# Tuning a minibinder against the HicA toxin

HicA is the toxin of a bacterial toxin-antitoxin pair, and the version here comes from Actinomycetes. The binding site lies mostly along its beta strands, with adjoining loops and part of a helix at the edges.

Target sequence: MNKDTKKVIKALEEQGFTCITNRRGHTHVSLDGVHVTWLAGSPSDHRSWKNAIAALRRAGFEWPR

The 94-residue starting binder: QSLAEIEREIARTADNPRFRRELRRRARTNPELAQIMRGQQDFFEELRNESLSDEEDRRIGVRAAVSSLRKMHELLRAEGPDPRVDRFFAPFLQ

Modelled complex:
């Protein structure tokens, strides 16, 4: 899992989100039991990454901080 | 209940026009419900487009989607009993 992705996951957990990373480095993100999005293991998947960050911000995620 | 069965139930419910119309109506006055609906729509699109190809990812996502549906049911029941609401959510209350 990429260093920038690890930073985002840490920030998510600090802000109350639950993150579950699978064996392939994909991370499921939820808030209070509600699905929010999936994070790819690397930001190089630009479209997926941008969509995921947007979904997180809609759910209250502050990034960057 | 198998992963494929749960996924089919989620998709059937998401594609049900009466269910969608009722949820949209209720969400106009319930921001918490509206937020959960947006997450469910995103998850359904991920399933429909096969963006979740790994079985582990599908299991994790489905578990969260069922949890979200149960919370939606709780929010709707808090507004008063409605047998149609209970019928729509019945597959996920096992």
């Amino acid at each position: 899992m990429n260093k920038d992705t690890k930073k985002v996951i840490k920030a998510l957990e600090e802000q109350g989100f639950t993150c579950i990373t699978n064996r392939r480095g994909h991370t499921h993100v939820s808030l209070d039991g509600v699905h929010v999005t999936w994070l790819a293991g690397s930001p190089s998947d630009h479209r997926s990454w941008k969509n995921a960050i947007a979904a997180l911000r809609r759910a209250g995620f502050e990034w960057p901080r | 209940q198998s992963l494929a069965e749960i996924e089919r139930e989620i998709a059937r419910t998401a594609d049900n026009p009466r269910f969608r119309r009722e949820l949209r109506r209720r969400a106009r006055t319930n921001p918490e419900l509206a937020q959960i609906m947006r997450g469910q729509q995103d998850f359904f699109e991920e399933l429909r487009n096969e963006s979740l190809s790994d079985e582990e990812d599908r299991r994790i996502g489905v578990r969260a989607a069922v949890s979200s549906l149960r919370k939606m049911h709780e929010l709707l029941r808090a507004e008063g009993p409605d047998p149609r609401v209970d019928r729509f959510f019945a597959p996920f209350l096992q």

Every structure and binding outcome below comes from prediction rather than experiment. All changes are in the binder, and each mutant is compared with the parent sequence, meaning the best design up to that point.

## Ser67Thr

Ser67, in the binder's fourth helix, hydrogen-bonds to the backbone of target Gly33. Does Ser67Thr leave predicted binding intact? Yes, essentially untouched. Threonine rests against Gly33 without the hydrogen bond, suggesting that this bond is dispensable. The parent sequence keeps serine.

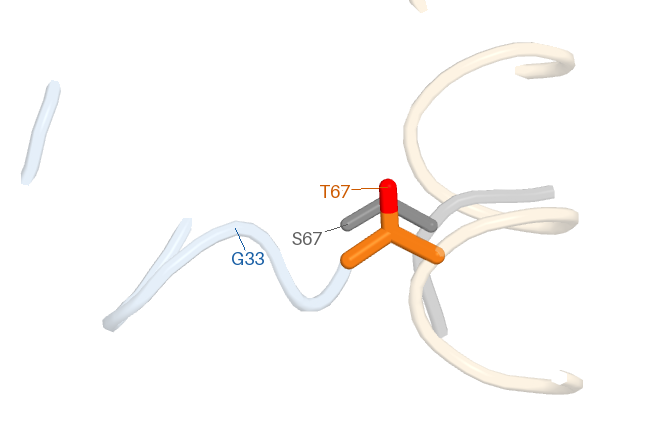
Ser67Thr beside target Gly33, with the old side chain in gray, the new one in orange and the target in blue. These views use one predicted model apiece and draw its polar contacts as dashes; the text counts only contacts that most of the models share.

## Asp54His

Asp54 sits in a binder loop and forms a salt bridge with target Arg24. What is the expected affinity change for Asp54His? A decrease. The histidine cannot be placed reliably, so contacts offer no firm explanation. Aspartate stays.

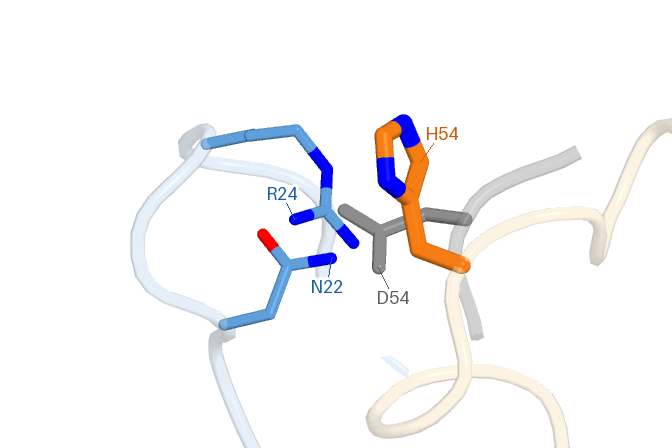
Asp54His with target Asn22 and Arg24.

## Phe43Tyr

Phe43, in the binder's third helix, lies against target His35. Is Phe43Tyr a good idea or a bad one? Good: predicted affinity rises sharply. Tyrosine keeps the His35 contact and also reaches target Trp38, while binder Asp42 gains a hydrogen bond to His35 and binder Gln35 meets target Ala59. The added hydroxyl may subtly reseat the helix. Tyr43 is carried forward.

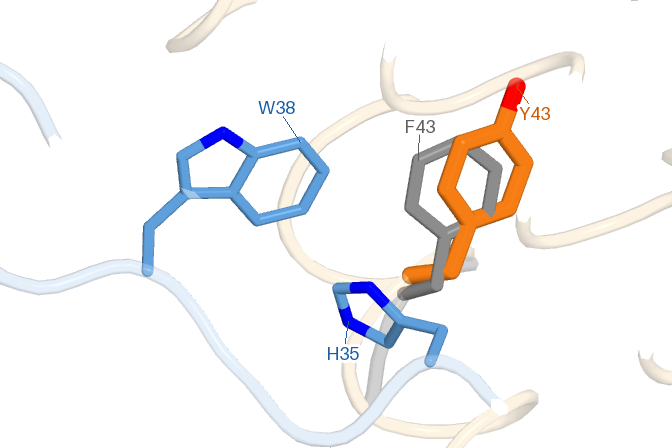
Phe43Tyr with target His35 and Trp38.

## Ser53Pro and Arg84Glu

Neither Ser53 in the binder's loop nor Arg84 in its fifth helix touches the target consistently. True or false: Ser53Pro with Arg84Glu would favor binding. False; the pair is predicted to disfavor it strongly. Pro53 grazes target His26, Glu84 makes no lasting contact, and binder Asp42 loses its hydrogen bonds to target His35 and Thr37. A stiffer loop or the reversed charge could be responsible. Neither change is kept.

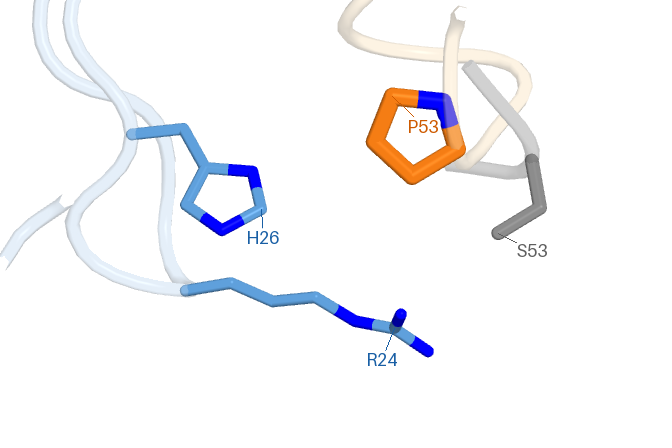
Ser53Pro with target Arg24 and His26.

## Asp54Glu

Binder Asp54 still pairs with target Arg24. Is modelled binding diminished by Asp54Glu, which lengthens the side chain by one carbon? Yes, greatly. Glutamate retains the salt bridge, but binder Tyr43 loses target Trp38, and binder Lys71 loses target Gly33 and Val34. Accommodating the longer bridge may displace other parts of the interface. The mutant is set aside.

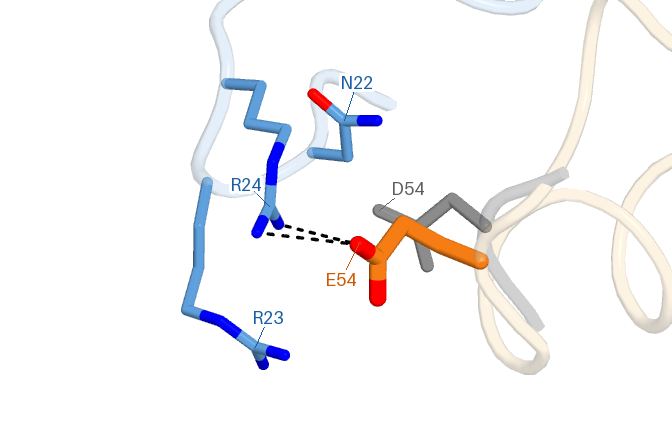
Asp54Glu with target Asn22, Arg23 and Arg24.

## Ala64Asn

Ala64, in the binder's fourth helix, nestles against target His35. Does Ala64Asn leave binding intact? No, it severely impairs predicted binding. No dependable pose emerges, though a larger side chain plausibly fits poorly where a methyl group sat. Alanine stays.

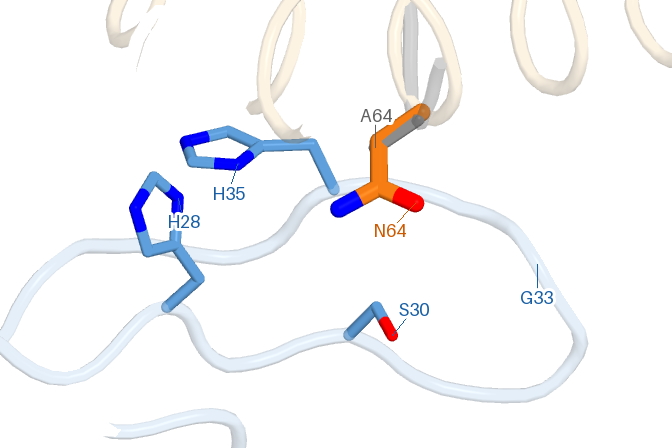
Ala64Asn with target His28, Ser30, Gly33 and His35.

## Asp42Asn

Asp42, in the binder's third helix, hydrogen-bonds to target His35 and Thr37. What affinity change is expected from Asp42Asn? An increase. Asparagine keeps the Thr37 bond and adds one to the backbone of target Val36. Binder Glu46 also gains bonds to target His35, Thr37 and the Trp38 backbone. An amide can donate hydrogen bonds where a carboxylate only accepts them, which may suit this strand better. Asn42 joins Tyr43 in the parent sequence.

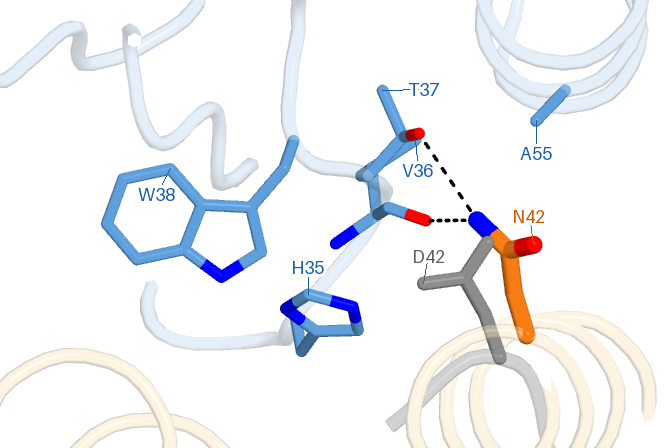
Asp42Asn with target His35, Val36, Thr37 and Trp38.

## Gly39Phe

Gly39, in the binder's third helix, just brushes target His35 and Val36. Gly39Phe: good or bad for binding? Bad; computed binding drops steeply. The ring does contact target Val34, Val36 and Ala59, but binder Gln35 loses its hold on Ala59. The bulk probably keeps the helix from sitting close. Glycine is retained.

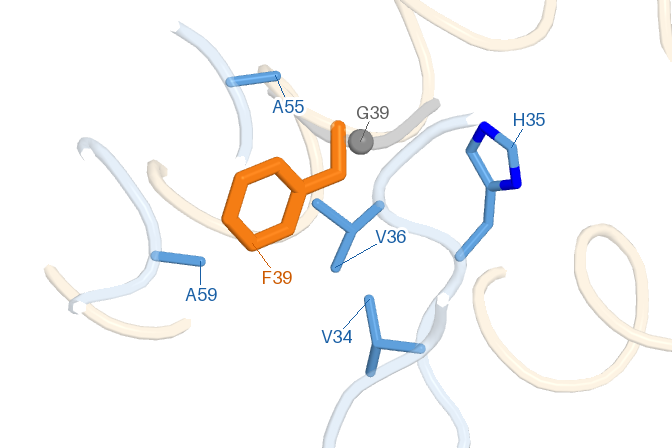
Gly39Phe with target Val34, His35, Val36 and Ala59.

## Leu52Ala

Leu52, in the binder's loop, leans on target Trp38. True or false: Leu52Ala would favor binding. False; predicted binding is about the same. Alanine gives up that contact, while binder Asp57 gains a salt bridge to target Arg24. Either leucine contributes little here or the new bridge compensates. The parent sequence keeps leucine.

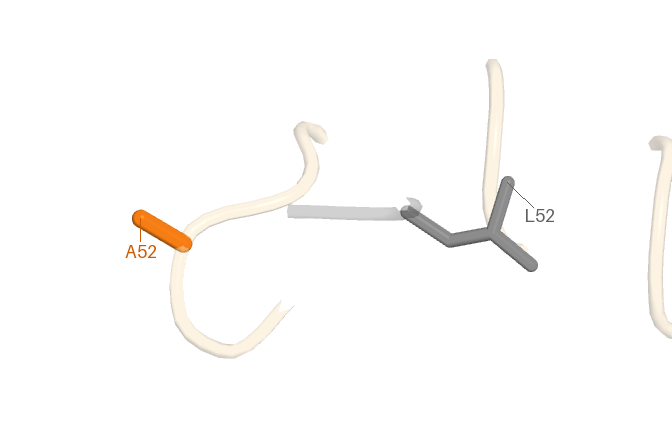
Leu52Ala, with the old binder overlaid on the new pose and no target residue near enough to draw.

## Gly39Leu

Binder Gly39 has no side chain and only skims target His35 and Val36. Is predicted binding diminished in the Gly39Leu mutant? Yes, by a lot. Leucine reaches target Val34, Val36 and Ala59, and binder Gln35 again loses Ala59. With aromatic and aliphatic groups faring alike, size looks like the problem. Glycine stays.

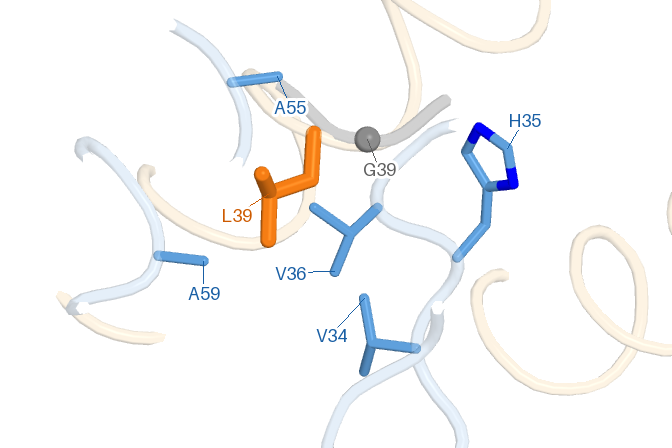
Gly39Leu with target Val34, His35, Val36 and Ala59.

## Asp54Gln

In the current parent sequence, Asp54 makes only glancing contact with target Arg23 and Arg24. Does Asp54Gln leave modelled binding intact? Yes, with little difference. Glutamine lies against Arg24, and binder Asp57 picks up a salt bridge to that arginine. A charge at position 54 seems optional in this background, but the change is not adopted.

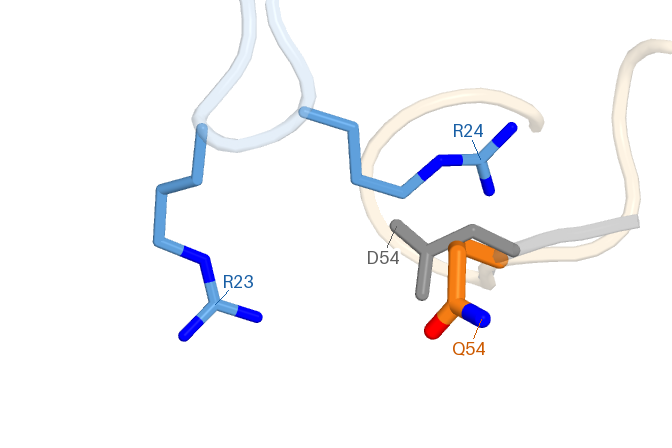
Asp54Gln with target Arg23 and Arg24.

## Glu46Met

From the binder's third helix, Glu46 hydrogen-bonds to target His35, Thr37 and the Trp38 backbone. What is the expected effect of Glu46Met on affinity? A large decrease. The mutant's pose is uncertain, but methionine cannot reproduce those hydrogen bonds, which is the likely cost. Glutamate remains.

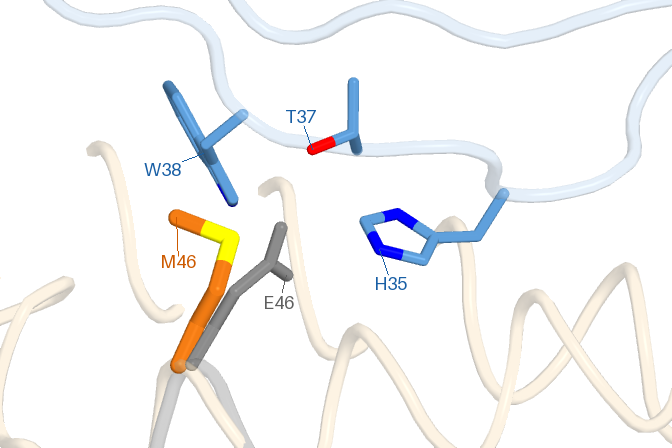
Glu46Met overlaid on the parent's pose, with target His35, Thr37 and Trp38.

## Leu52Phe and Asp57Tyr

Binder Leu52 and Asp57 both touch target Trp38, and Asp57, in the fourth helix, also hydrogen-bonds to target Asn22. Is pairing Leu52Phe with Asp57Tyr a good idea? No; predicted binding falls sharply. Both rings contact Trp38, and Tyr57 presses against target Asn22 and His26, hydrogen-bonding now to His26. Crowding is plausible, though neither change can be blamed alone. Both are dropped.

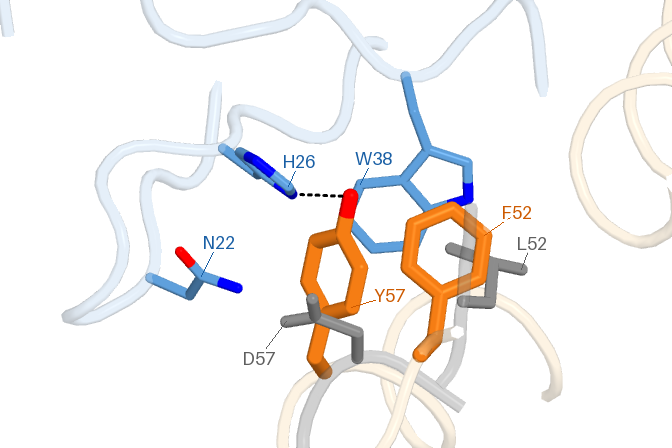
Asp57Tyr and Leu52Phe with target Asn22, His26 and Trp38.

## Arg12Glu and Asp57Phe

Arg12, in the binder's first helix, has no regular partner on the target, whereas binder Asp57 engages target Asn22 and Trp38. True or false: Arg12Glu with Asp57Phe would favor binding. False; computed binding is far weaker. Glu12 stays out of contact. Phe57 spreads across target Asn22, His26, Thr27, His28 and Trp38 without a hydrogen bond, and binder Ile60 loses Trp38. A ring may suit this largely polar patch poorly, although the charge reversal could also matter. The parent sequence stands.

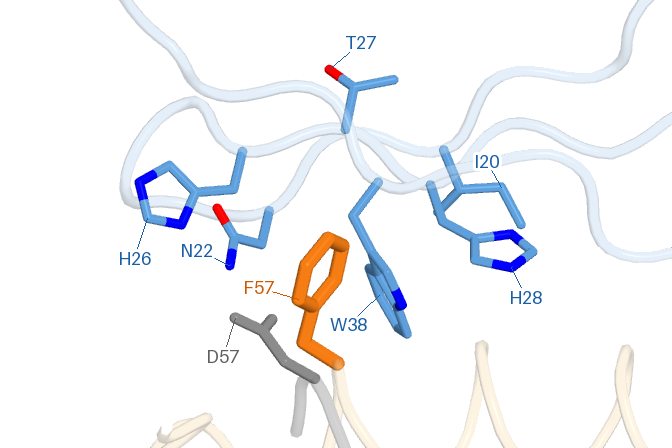
Asp57Phe with target Asn22, His26, Thr27, His28 and Trp38.

## Ser68Asn

Ser68, in the binder's fourth helix, touches target Val34 and hydrogen-bonds to the backbone of target His35. Is expected binding diminished by Ser68Asn? Yes, severely. There is no trustworthy pose to inspect, but asparagine may be too long for a spot so near the target's backbone. Serine stays.

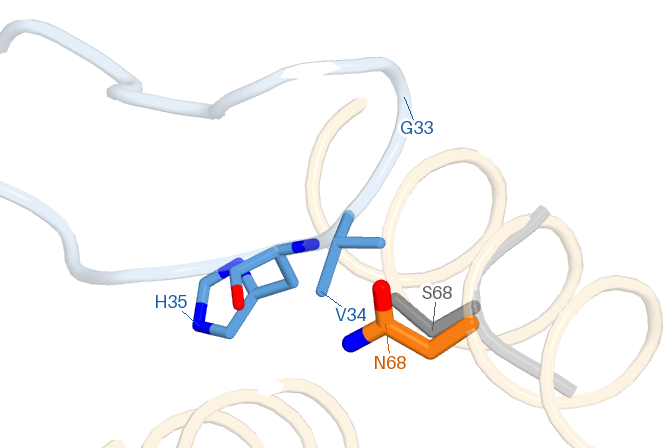
Ser68Asn overlaid on the parent's pose, with target Gly33, Val34 and His35.

## Ala64Arg

Binder Ala64 presents its methyl group to target His35. Does Ala64Arg leave predicted binding intact? No, it impairs it greatly. Arginine keeps the His35 contact and hydrogen-bonds to target Ser30, but binder Tyr43 loses His35 and binder Glu46 loses its bond to target Thr37. As with asparagine, limited room is the likely trouble. Alanine is retained.

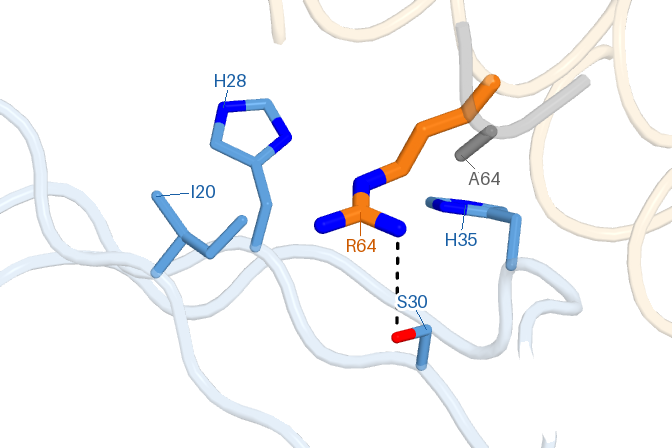
Ala64Arg with target Ile20, His28, Ser30 and His35.

## Glu50Pro and Asp57Ser

Glu50, in the binder's loop, makes no persistent target contact, while binder Asp57 bonds to target Asn22 and touches target Trp38. What affinity change is expected for Glu50Pro with Asp57Ser? A large increase. Serine preserves both contacts, and proline adds none. Binder Leu52 now reaches target His26, and binder Glu56 engages target Asn22 and the Arg23 backbone. A smaller residue at 57 may allow a closer approach, and proline may steady the loop, but their effects cannot be separated. Both are carried forward.

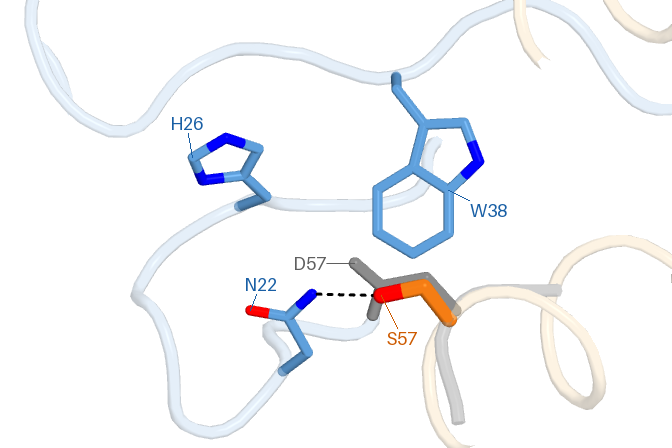
Asp57Ser with target Asn22, His26 and Trp38.

## Glu46Asp

Binder Glu46 still bonds to target His35, Thr37 and the Trp38 backbone. Glu46Asp: good idea or bad? Bad; predicted binding drops. Aspartate touches Trp38 but makes none of those bonds. Since the charge is unchanged, the shorter reach is the probable cause. Glutamate stays.

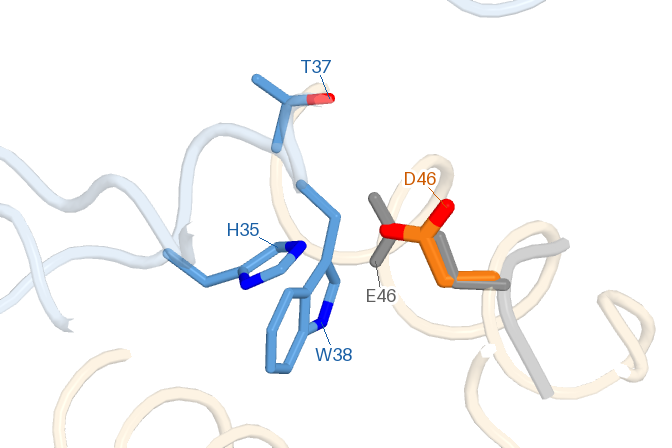
Glu46Asp with target His35, Thr37 and Trp38.

## The resulting design

The best design overall carries Asp42Asn, Phe43Tyr, Glu50Pro and Asp57Ser. It is predicted to bind far better than the starting binder, and its interface is modelled with confidence.

Final sequence: QSLAEIEREIARTADNPRFRRELRRRARTNPELAQIMRGQQNYFEELRNPSLSDEESRRIGVRAAVSSLRKMHELLRAEGPDPRVDRFFAPFLQ

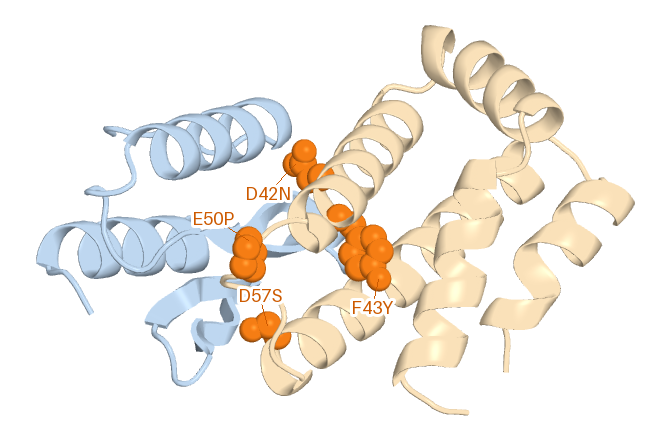
The whole final complex, with the target in pale blue, the binder in pale orange and side chains that differ from the start as orange spheres.

## What HicA wants from a binder

The predictions favor well-placed hydrogen bonds along the target strand from Val34 to Trp38. On the binder, that means an amide at 42, the full reach of glutamate at 46 and a small hydroxyl at 68. They also prefer tyrosine to phenylalanine at 43, although Tyr43 holds no steady contact in the final model and its role is uncertain.

Near target Asn22 and Trp38, they favor a small polar serine at binder position 57, together with proline at 50. Hydrophobic packing comes from binder Ile36 on target Val34 and binder Ile60 on target Ile20, His28 and Trp38, though neither position is varied here. The binder tolerates alanine at 52, glutamine at 54 and threonine at 67 in the backgrounds tried.

The predictions disfavor anything bulky in place of binder Gly39 or Ala64, histidine or glutamate at 54, and both pairs that put a ring at 57, as well as Ser53Pro with Arg84Glu. Larger side chains repeatedly gain contacts while predicted binding falls, so the models favor keeping residues small wherever the binder's helices pass close to HicA.